A serine in an Asp-Ser motif, the usual attachment point for the cofactor of carrier proteins, marks the site addressed here on a phosphopantetheine-containing protein from Cyanophyceae. All structures and changes in binding are computational predictions, with nothing measured at the bench.

Target sequence: MMLSLEQIQQKSHDVVLEVLPNVTSEELEYDTDLFSIGLDSITAMSLVLTLQETFEVAFETSEISFDNFRTLGNIVELIEKKYTGLSQDAESLSAVN

Starting design, an 87-residue minibinder: SEERRERLMRFFEEYLSEEERRIVEEALEEDPDLEDYLFEFVEFVRRNARRYRERLFGGDGPEALAAFIMGFIRMHREYYRRYVRPQ

This is the structural model for those sequences.
Amino acid sequence: MMLSLEQIQQKSHDVVLEVLPNVTSEELEYDTDLFSIGLDSITAMSLVLTLQETFEVAFETSEISFDNFRTLGNIVELIEKKYTGLSQDAESLSAVN
Amino acid sequence: SEERRERLMRFFEEYLSEEERRIVEEALEEDPDLEDYLFEFVEFVRRNARRYRERLFGGDGPEALAAFIMGFIRMHREYYRRYVRPQ
Repeated sequence: MMLSLEQIQQKSHDVVLEVLPNVTSEELEYDTDLFSIGLDSITAMSLVLTLQETFEVAFETSEISFDNFRTLGNIVELIEKKYTGLSQDAESLSAVN
Repeated sequence: SEERRERLMRFFEEYLSEEERRIVEEALEEDPDLEDYLFEFVEFVRRNARRYRERLFGGDGPEALAAFIMGFIRMHREYYRRYVRPQ
């Protein structure tokens, strides 16, 4: 299923609030540093896993990094890359045959 | 405990590459509290194994756990450098 950018943004926003239940929607802006508002190394990994479940993607080890999960904007960009990569791989496979 | 620590070190020898083990060793030397955090993280994963099994522990449980540990180590190392001992 293809998600719009708006859907990716909204779902990512909701996941962050689930992982950080003491954070309000108003505190969470697109460029807010999540580690500044309560994310730590353990909850960051909970965020990684919850995003994988929500978006049905698997992050490579190199993609699991501080900078990729530092803000909502970083997360949305990473998810978009995963979807673009999945779509391109599928088309490439079809073109070969 | 020391038995649990020894089991973890043996796991690293079996499932981490030489480069990955070097990264872990450097991280442990950099942050004196990391070993305790690592045990806390492993406990978190063990407690939540059913929820995460299909996504991370699919058909390659030990290798998936190793990848997850490496993700945690890399994440913690960057967190430590930026918020605990800034450069």

That serine is Ser41. In the starting model, the binder's third and fourth helices cover the target helix bearing Ile42, Met45 and Leu49, and the end of the fourth helix reaches the target's Phe35 and Phe66. Each round makes one or more replacements in the incumbent, the best design so far, and is judged against it.

## Round 1: positions 56 and 68

With alanine in place of Leu56 and tryptophan in place of Phe68, the binder is predicted to bind better. On the fourth helix, Phe68 rests against the target's Leu49, whereas the larger indole lies against Met45 and Val48. In the preceding loop, Leu56 has no consistent partner, and alanine only grazes the target's Leu49 and Gln52. Fuller coverage of hydrophobic surface by tryptophan is a plausible cause, although the two replacements are not tested separately. Both are carried forward.

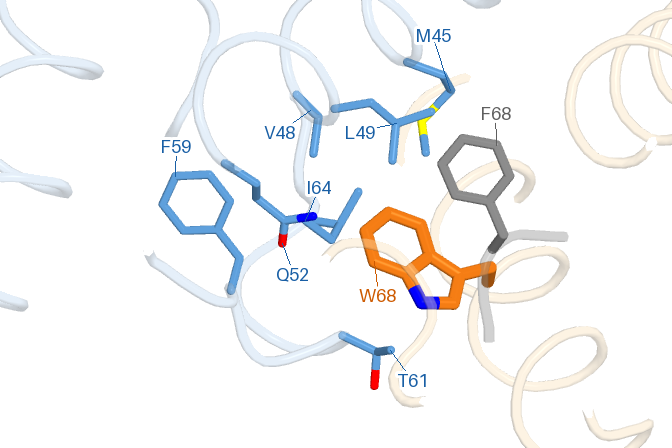
Tryptophan (orange) in place of Phe68 (gray), with target residues in blue, including Met45, Val48, Leu49 and Gln52. The close-ups each come from a single predicted structure, whose polar contacts are dashed; the text follows the consensus of the predictions, so the two can differ.

## Round 2: position 56

Glycine in place of Ala56 scores level with the incumbent, so alanine stays. The glancing contacts with the target's Leu49 and Gln52 disappear along with the methyl group, which suggests that they contribute little.

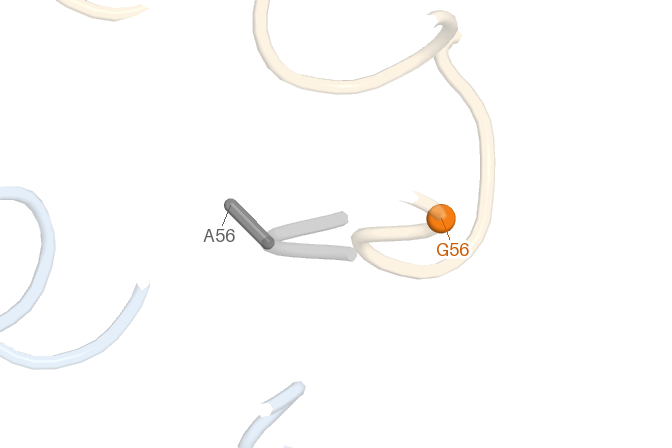
Glycine in place of Ala56, with the earlier binder superposed on the new pose and no target residue near enough to draw.

## Round 3: position 72

Histidine in place of Phe72 makes the modelled interface deteriorate sharply. From the fourth helix, phenylalanine lies against the target's Ser41, Ile42 and Met45. The variant cannot be placed reliably on the target, so its contacts are unknown. A polar imidazole is probably costly to bury against this largely nonpolar patch, and Phe72 is retained.

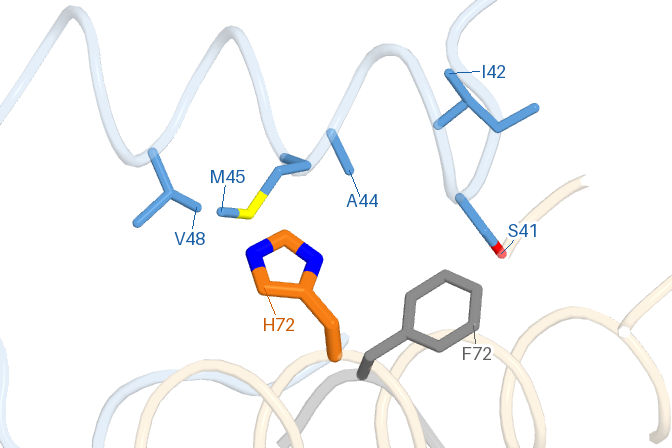
Histidine in place of Phe72, with the target's Ser41, Ile42, Ala44, Met45 and Val48.

## Round 4: position 55

Leucine in place of Arg55 leaves predicted binding essentially unchanged. In the loop after the third helix, arginine leans on the target's Glu56, while leucine meets Gln52 and Glu53 instead. One contact with the polar rim of the site appears to be traded for others of similar worth, and the incumbent stands.

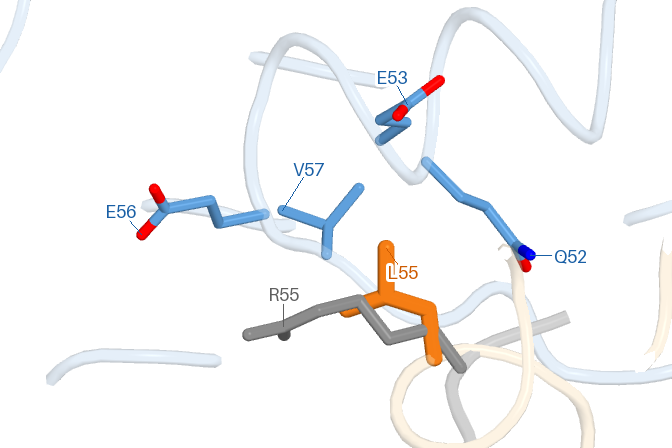
Leucine in place of Arg55, with the target's Gln52, Glu53, Glu56 and Val57.

## Round 5: position 55

Histidine in place of Arg55 is expected neither to enhance nor to reduce affinity. Like leucine, it gives up the target's Glu56 for Gln52 and Glu53. Since an aliphatic side chain and a mostly neutral ring both match arginine, a positive charge seems unnecessary here despite the nearby glutamates. The replacement is not adopted.

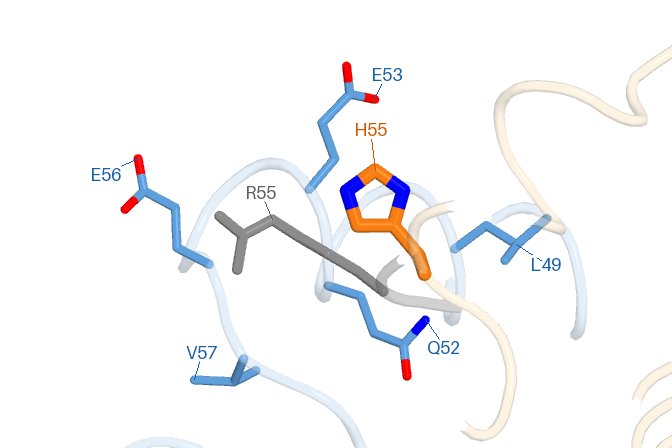
Histidine in place of Arg55, with target residues including Leu49, Gln52, Glu53 and Glu56.

## Round 6: position 55

With phenylalanine in place of Arg55, the modelled interface holds steady. The contact with the target's Glu56 is lost, and the ring finds no lasting partner. Elsewhere, the binder's Phe44 gains the target's Met45, and the binder's Asn48 and Arg51 reach Leu49. These gains may offset the loss, or position 55 may matter little in this design. The incumbent is unchanged.

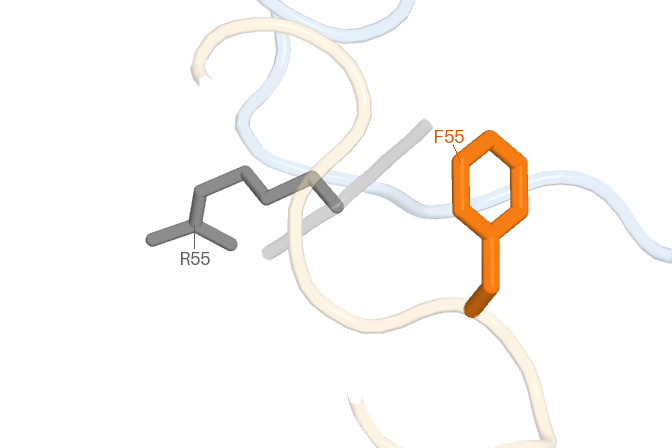
Phenylalanine in place of Arg55, with the earlier binder superposed on the new pose and no target residue within drawing range.

## Round 7: position 78

Tyrosine in place of Glu78 scores below the incumbent. Both side chains sit against the target's Phe66 from the fourth helix, so the aromatic ring brings no new partner. Meanwhile the binder's Arg82, one turn along, loses its salt bridge to the target's Asp67. Glutamate may help to position that arginine, or the bulkier tyrosine may displace it. Glu78 is kept.

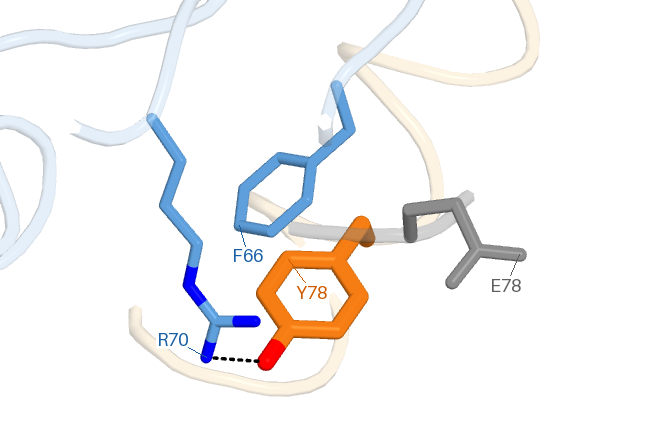
Tyrosine in place of Glu78, with the target's Phe66 and Arg70.

## Round 8: position 52

Leucine in place of the binder's Tyr52 is expected to enhance affinity. On the third helix, tyrosine touches the target's Leu49 and Glu53, whereas leucine keeps only the hydrophobic partner, Leu49. The binder's Arg51 also settles against Leu49, and its Arg74 gains a hydrogen bond to the backbone of the target's Thr61. The smaller side chain may let both helices seat more closely. This design becomes the incumbent.

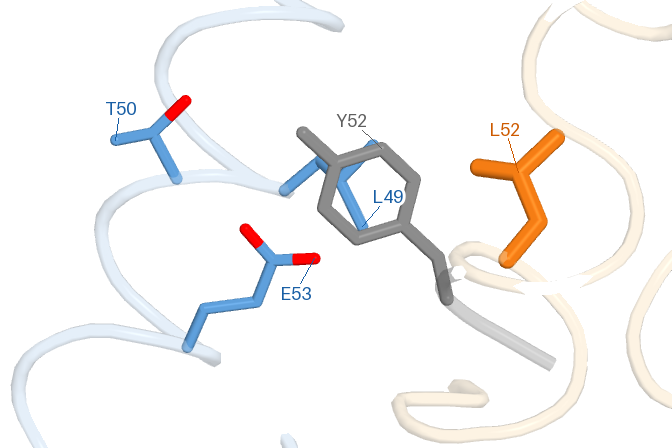
Leucine in place of Tyr52, with the target's Leu49, Thr50 and Glu53.

## Round 9: positions 72 and 79

A binder with isoleucine in place of Phe72 and valine in place of Tyr79 is predicted to bind worse. Position 72 keeps the target's Met45 but loses Ser41 and Ile42, while position 79 keeps Phe35 but loses Asp40. The hydrogen bond from the binder's Tyr83 to the target's Arg70 also goes. Both new residues are shorter and beta-branched, which could cost the fourth helix reach and stability, but their separate effects are unknown. Neither is kept.

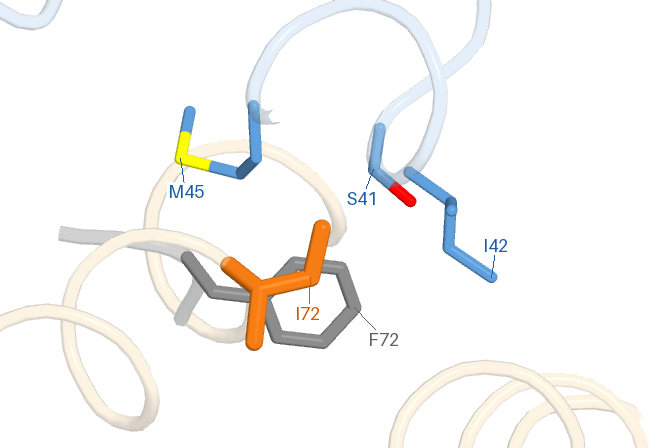
Isoleucine in place of Phe72, with the target's Ser41, Ile42 and Met45.

## Round 10: position 52

With glutamate in place of Leu52, the modelled interface deteriorates. Contact with the target's Leu49 gives way to a close approach to the like-charged Glu53. The binder's Arg51 loses both its contact with Leu49 and its salt bridge to Glu53, and a backbone hydrogen bond between the binder's Arg55 and the target's Gln52 disappears. Charge repulsion probably loosens this edge of the interface, and Leu52 remains.

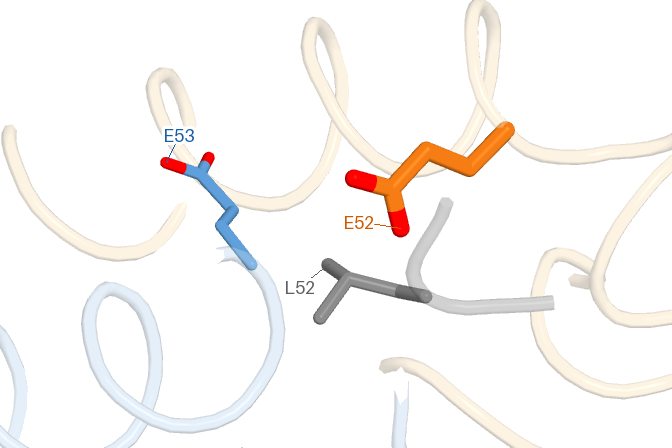
Glutamate in place of Leu52, with the target's Glu53 and the earlier binder superposed on the new pose.

## Round 11: position 68

Methionine in place of Trp68 is expected to reduce affinity. In the incumbent, the indole spans the target's Met45, Val48 and Leu49, whereas methionine merely brushes Met45 and Leu49. The binder's Tyr83 also loses its hydrogen bond to the target's Arg70. Hydrophobicity alone appears insufficient here, as a thin, flexible chain covers less surface than a broad, rigid ring. Tryptophan stays.

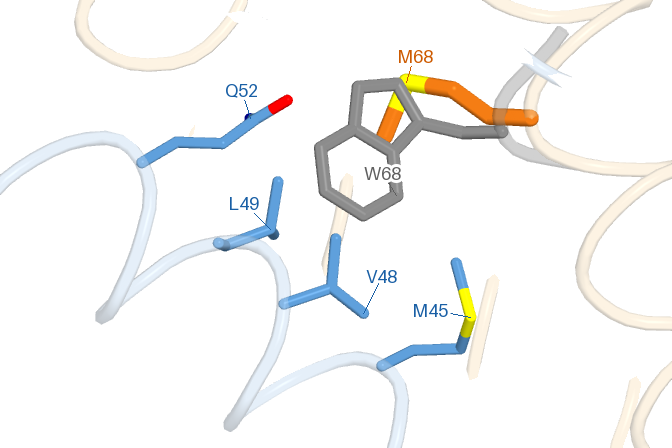
Methionine in place of Trp68, with the target's Met45, Val48, Leu49 and Gln52.

## Round 12: position 76

Serine in place of His76 scores below the incumbent and is set aside. From the fourth helix, histidine both forms a hydrogen bond with the target's Ser41 and presses against it. Serine preserves a hydrogen bond but not the close fit, which suggests that the bulk of the ring matters alongside its polarity.

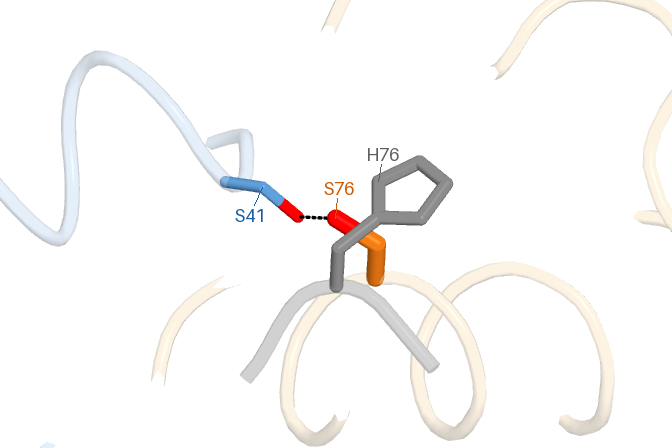
Serine in place of His76, with the target's Ser41.

## Round 13: position 55

With leucine in place of Arg55, now in a binder carrying Leu52, the modelled interface improves. Arginine touches only the target's Gln52, with a backbone hydrogen bond, while leucine lies across Leu49, Gln52 and Glu53. The binder's Tyr37 gains contact with the target's Met45 and a hydrogen bond to the Ser41 backbone, and its Ala67 gains a backbone hydrogen bond with Thr61. In exchange, the binder's Leu52 leaves Leu49, and its Phe57 leaves Thr61 and Ile64.

The same replacement is neutral in round 4, where the only sequence difference is tyrosine at position 52. Removing that ring may give Leu55 access to the target's Leu49. Leu55 joins the incumbent.

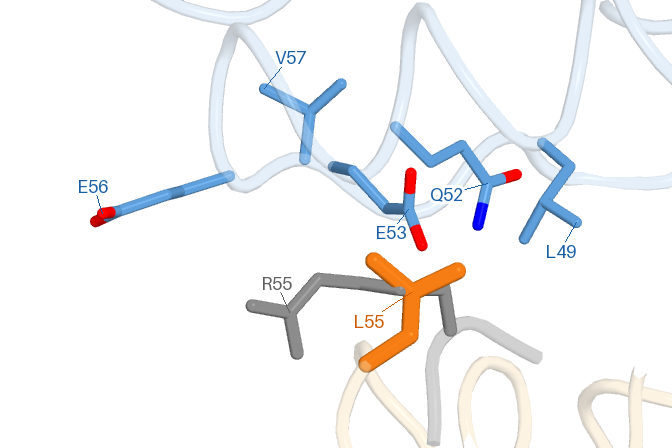
Leucine in place of Arg55, with the target's Leu49, Gln52, Glu53, Glu56 and Val57.

## Round 14: position 71

Tyrosine in place of Gly71 gives a design that is predicted to bind worse. Glycine, on the fourth helix, only skims the target's Thr61 and Ile64; tyrosine rests on both and forms a hydrogen bond with Thr61. The binder's Phe41, Leu52 and Trp68 gain the target's Ile42, Leu49 and Met45, respectively, but its Tyr37 loses Ser41 and Met45, hydrogen bond included. The added bulk seems to shift the binder at a cost that outweighs these gains, so glycine is retained.

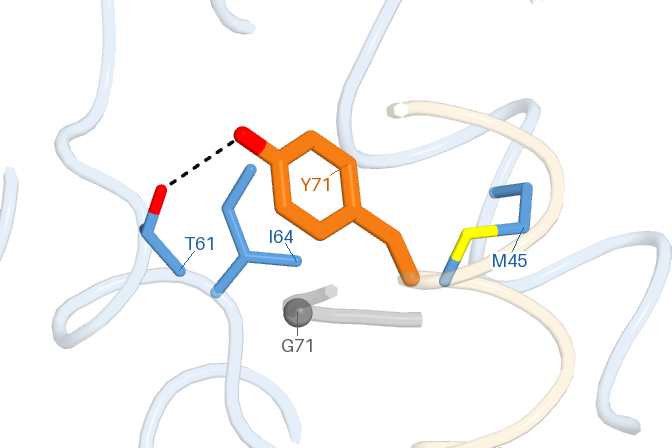
Tyrosine in place of Gly71, with the target's Met45, Thr61 and Ile64.

## Round 15: position 50

Glutamate in place of Arg50 scores on a par with the incumbent and is not carried forward. Neither side chain makes persistent contact with the target from this third-helix position, which is consistent with the charge reversal being tolerated.

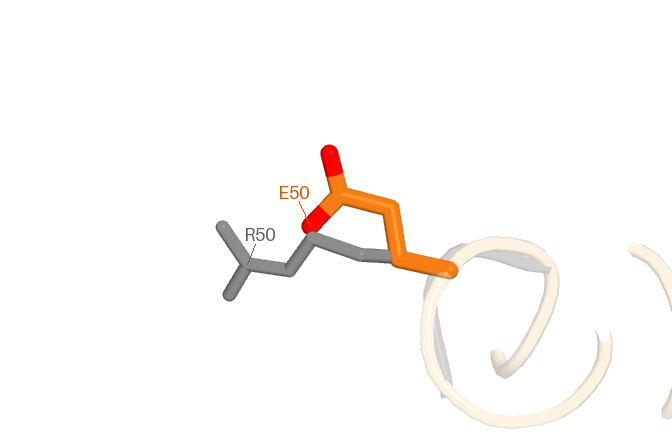
Glutamate in place of Arg50, with no target residue near enough to show.

## Round 16: position 44

Methionine in place of Phe44 is expected to reduce affinity. On the third helix, phenylalanine covers the target's Met45, Ser46 and Leu49; methionine keeps the last two and exchanges Met45 for Ile42. The binder's Trp68 gains Met45 and its Phe72 gains Ser41 and Ile42, but its Tyr37 again loses its hold on Ser41 and Met45. The ring at position 44 may support the arrangement that lets Tyr37 engage, and Phe44 is kept.

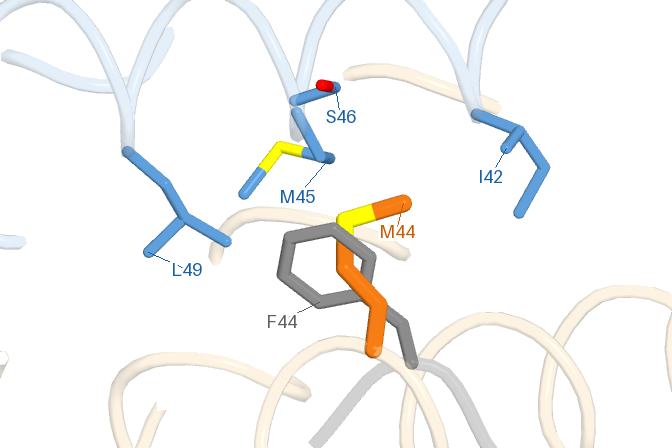
Methionine in place of Phe44, with the target's Ile42, Met45, Ser46 and Leu49.

## The final design and the target's preferences

The best design overall comes from round 13 and is predicted to bind far better than the start. It carries leucine in place of both Tyr52 and Arg55, alanine in place of Leu56 and tryptophan in place of Phe68.

Final sequence: SEERRERLMRFFEEYLSEEERRIVEEALEEDPDLEDYLFEFVEFVRRNARRLRELAFGGDGPEALAAWIMGFIRMHREYYRRYVRPQ

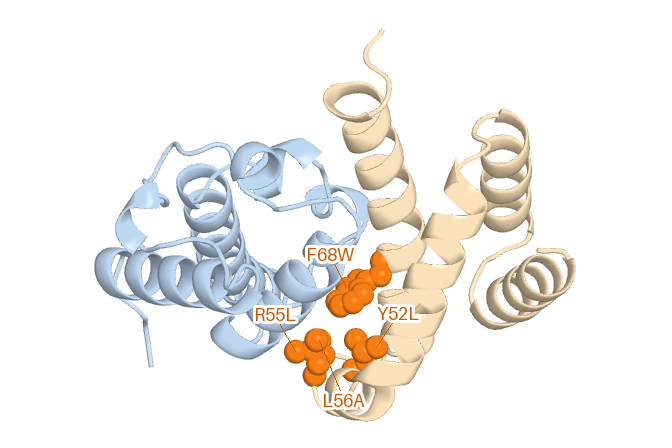
The final complex, with the target in pale blue, the binder in pale orange and the side chains that differ from the start as orange spheres.

The predictions favor large aromatic side chains at binder positions 44, 68 and 72, over the hydrophobic surface formed by the target's Met45, Val48, Leu49 and Ile64. At the target's Ser41 they favor rings that combine close contact with a hydrogen bond, as His76 does and as the unvaried Tyr37 appears to do. Near the target's Leu49 and Glu53, the preferred combination is leucine at both 52 and 55, beside the salt bridge made by Arg51. At the other end, the binder's Met75, Glu78, Tyr79, Arg82 and Tyr83 surround the target's Phe66, with Arg82 pairing with Asp67 and Tyr83 bonding to Asp33, although only position 78 of this group is tested alone.

The predictions disfavor histidine at 72 most strongly. They also count against a negative charge at 52, flexible methionine at 44 or 68, a small side chain such as serine at 76, bulky tyrosine at 71 or 78, and shorter, branched residues at 72 and 79 together.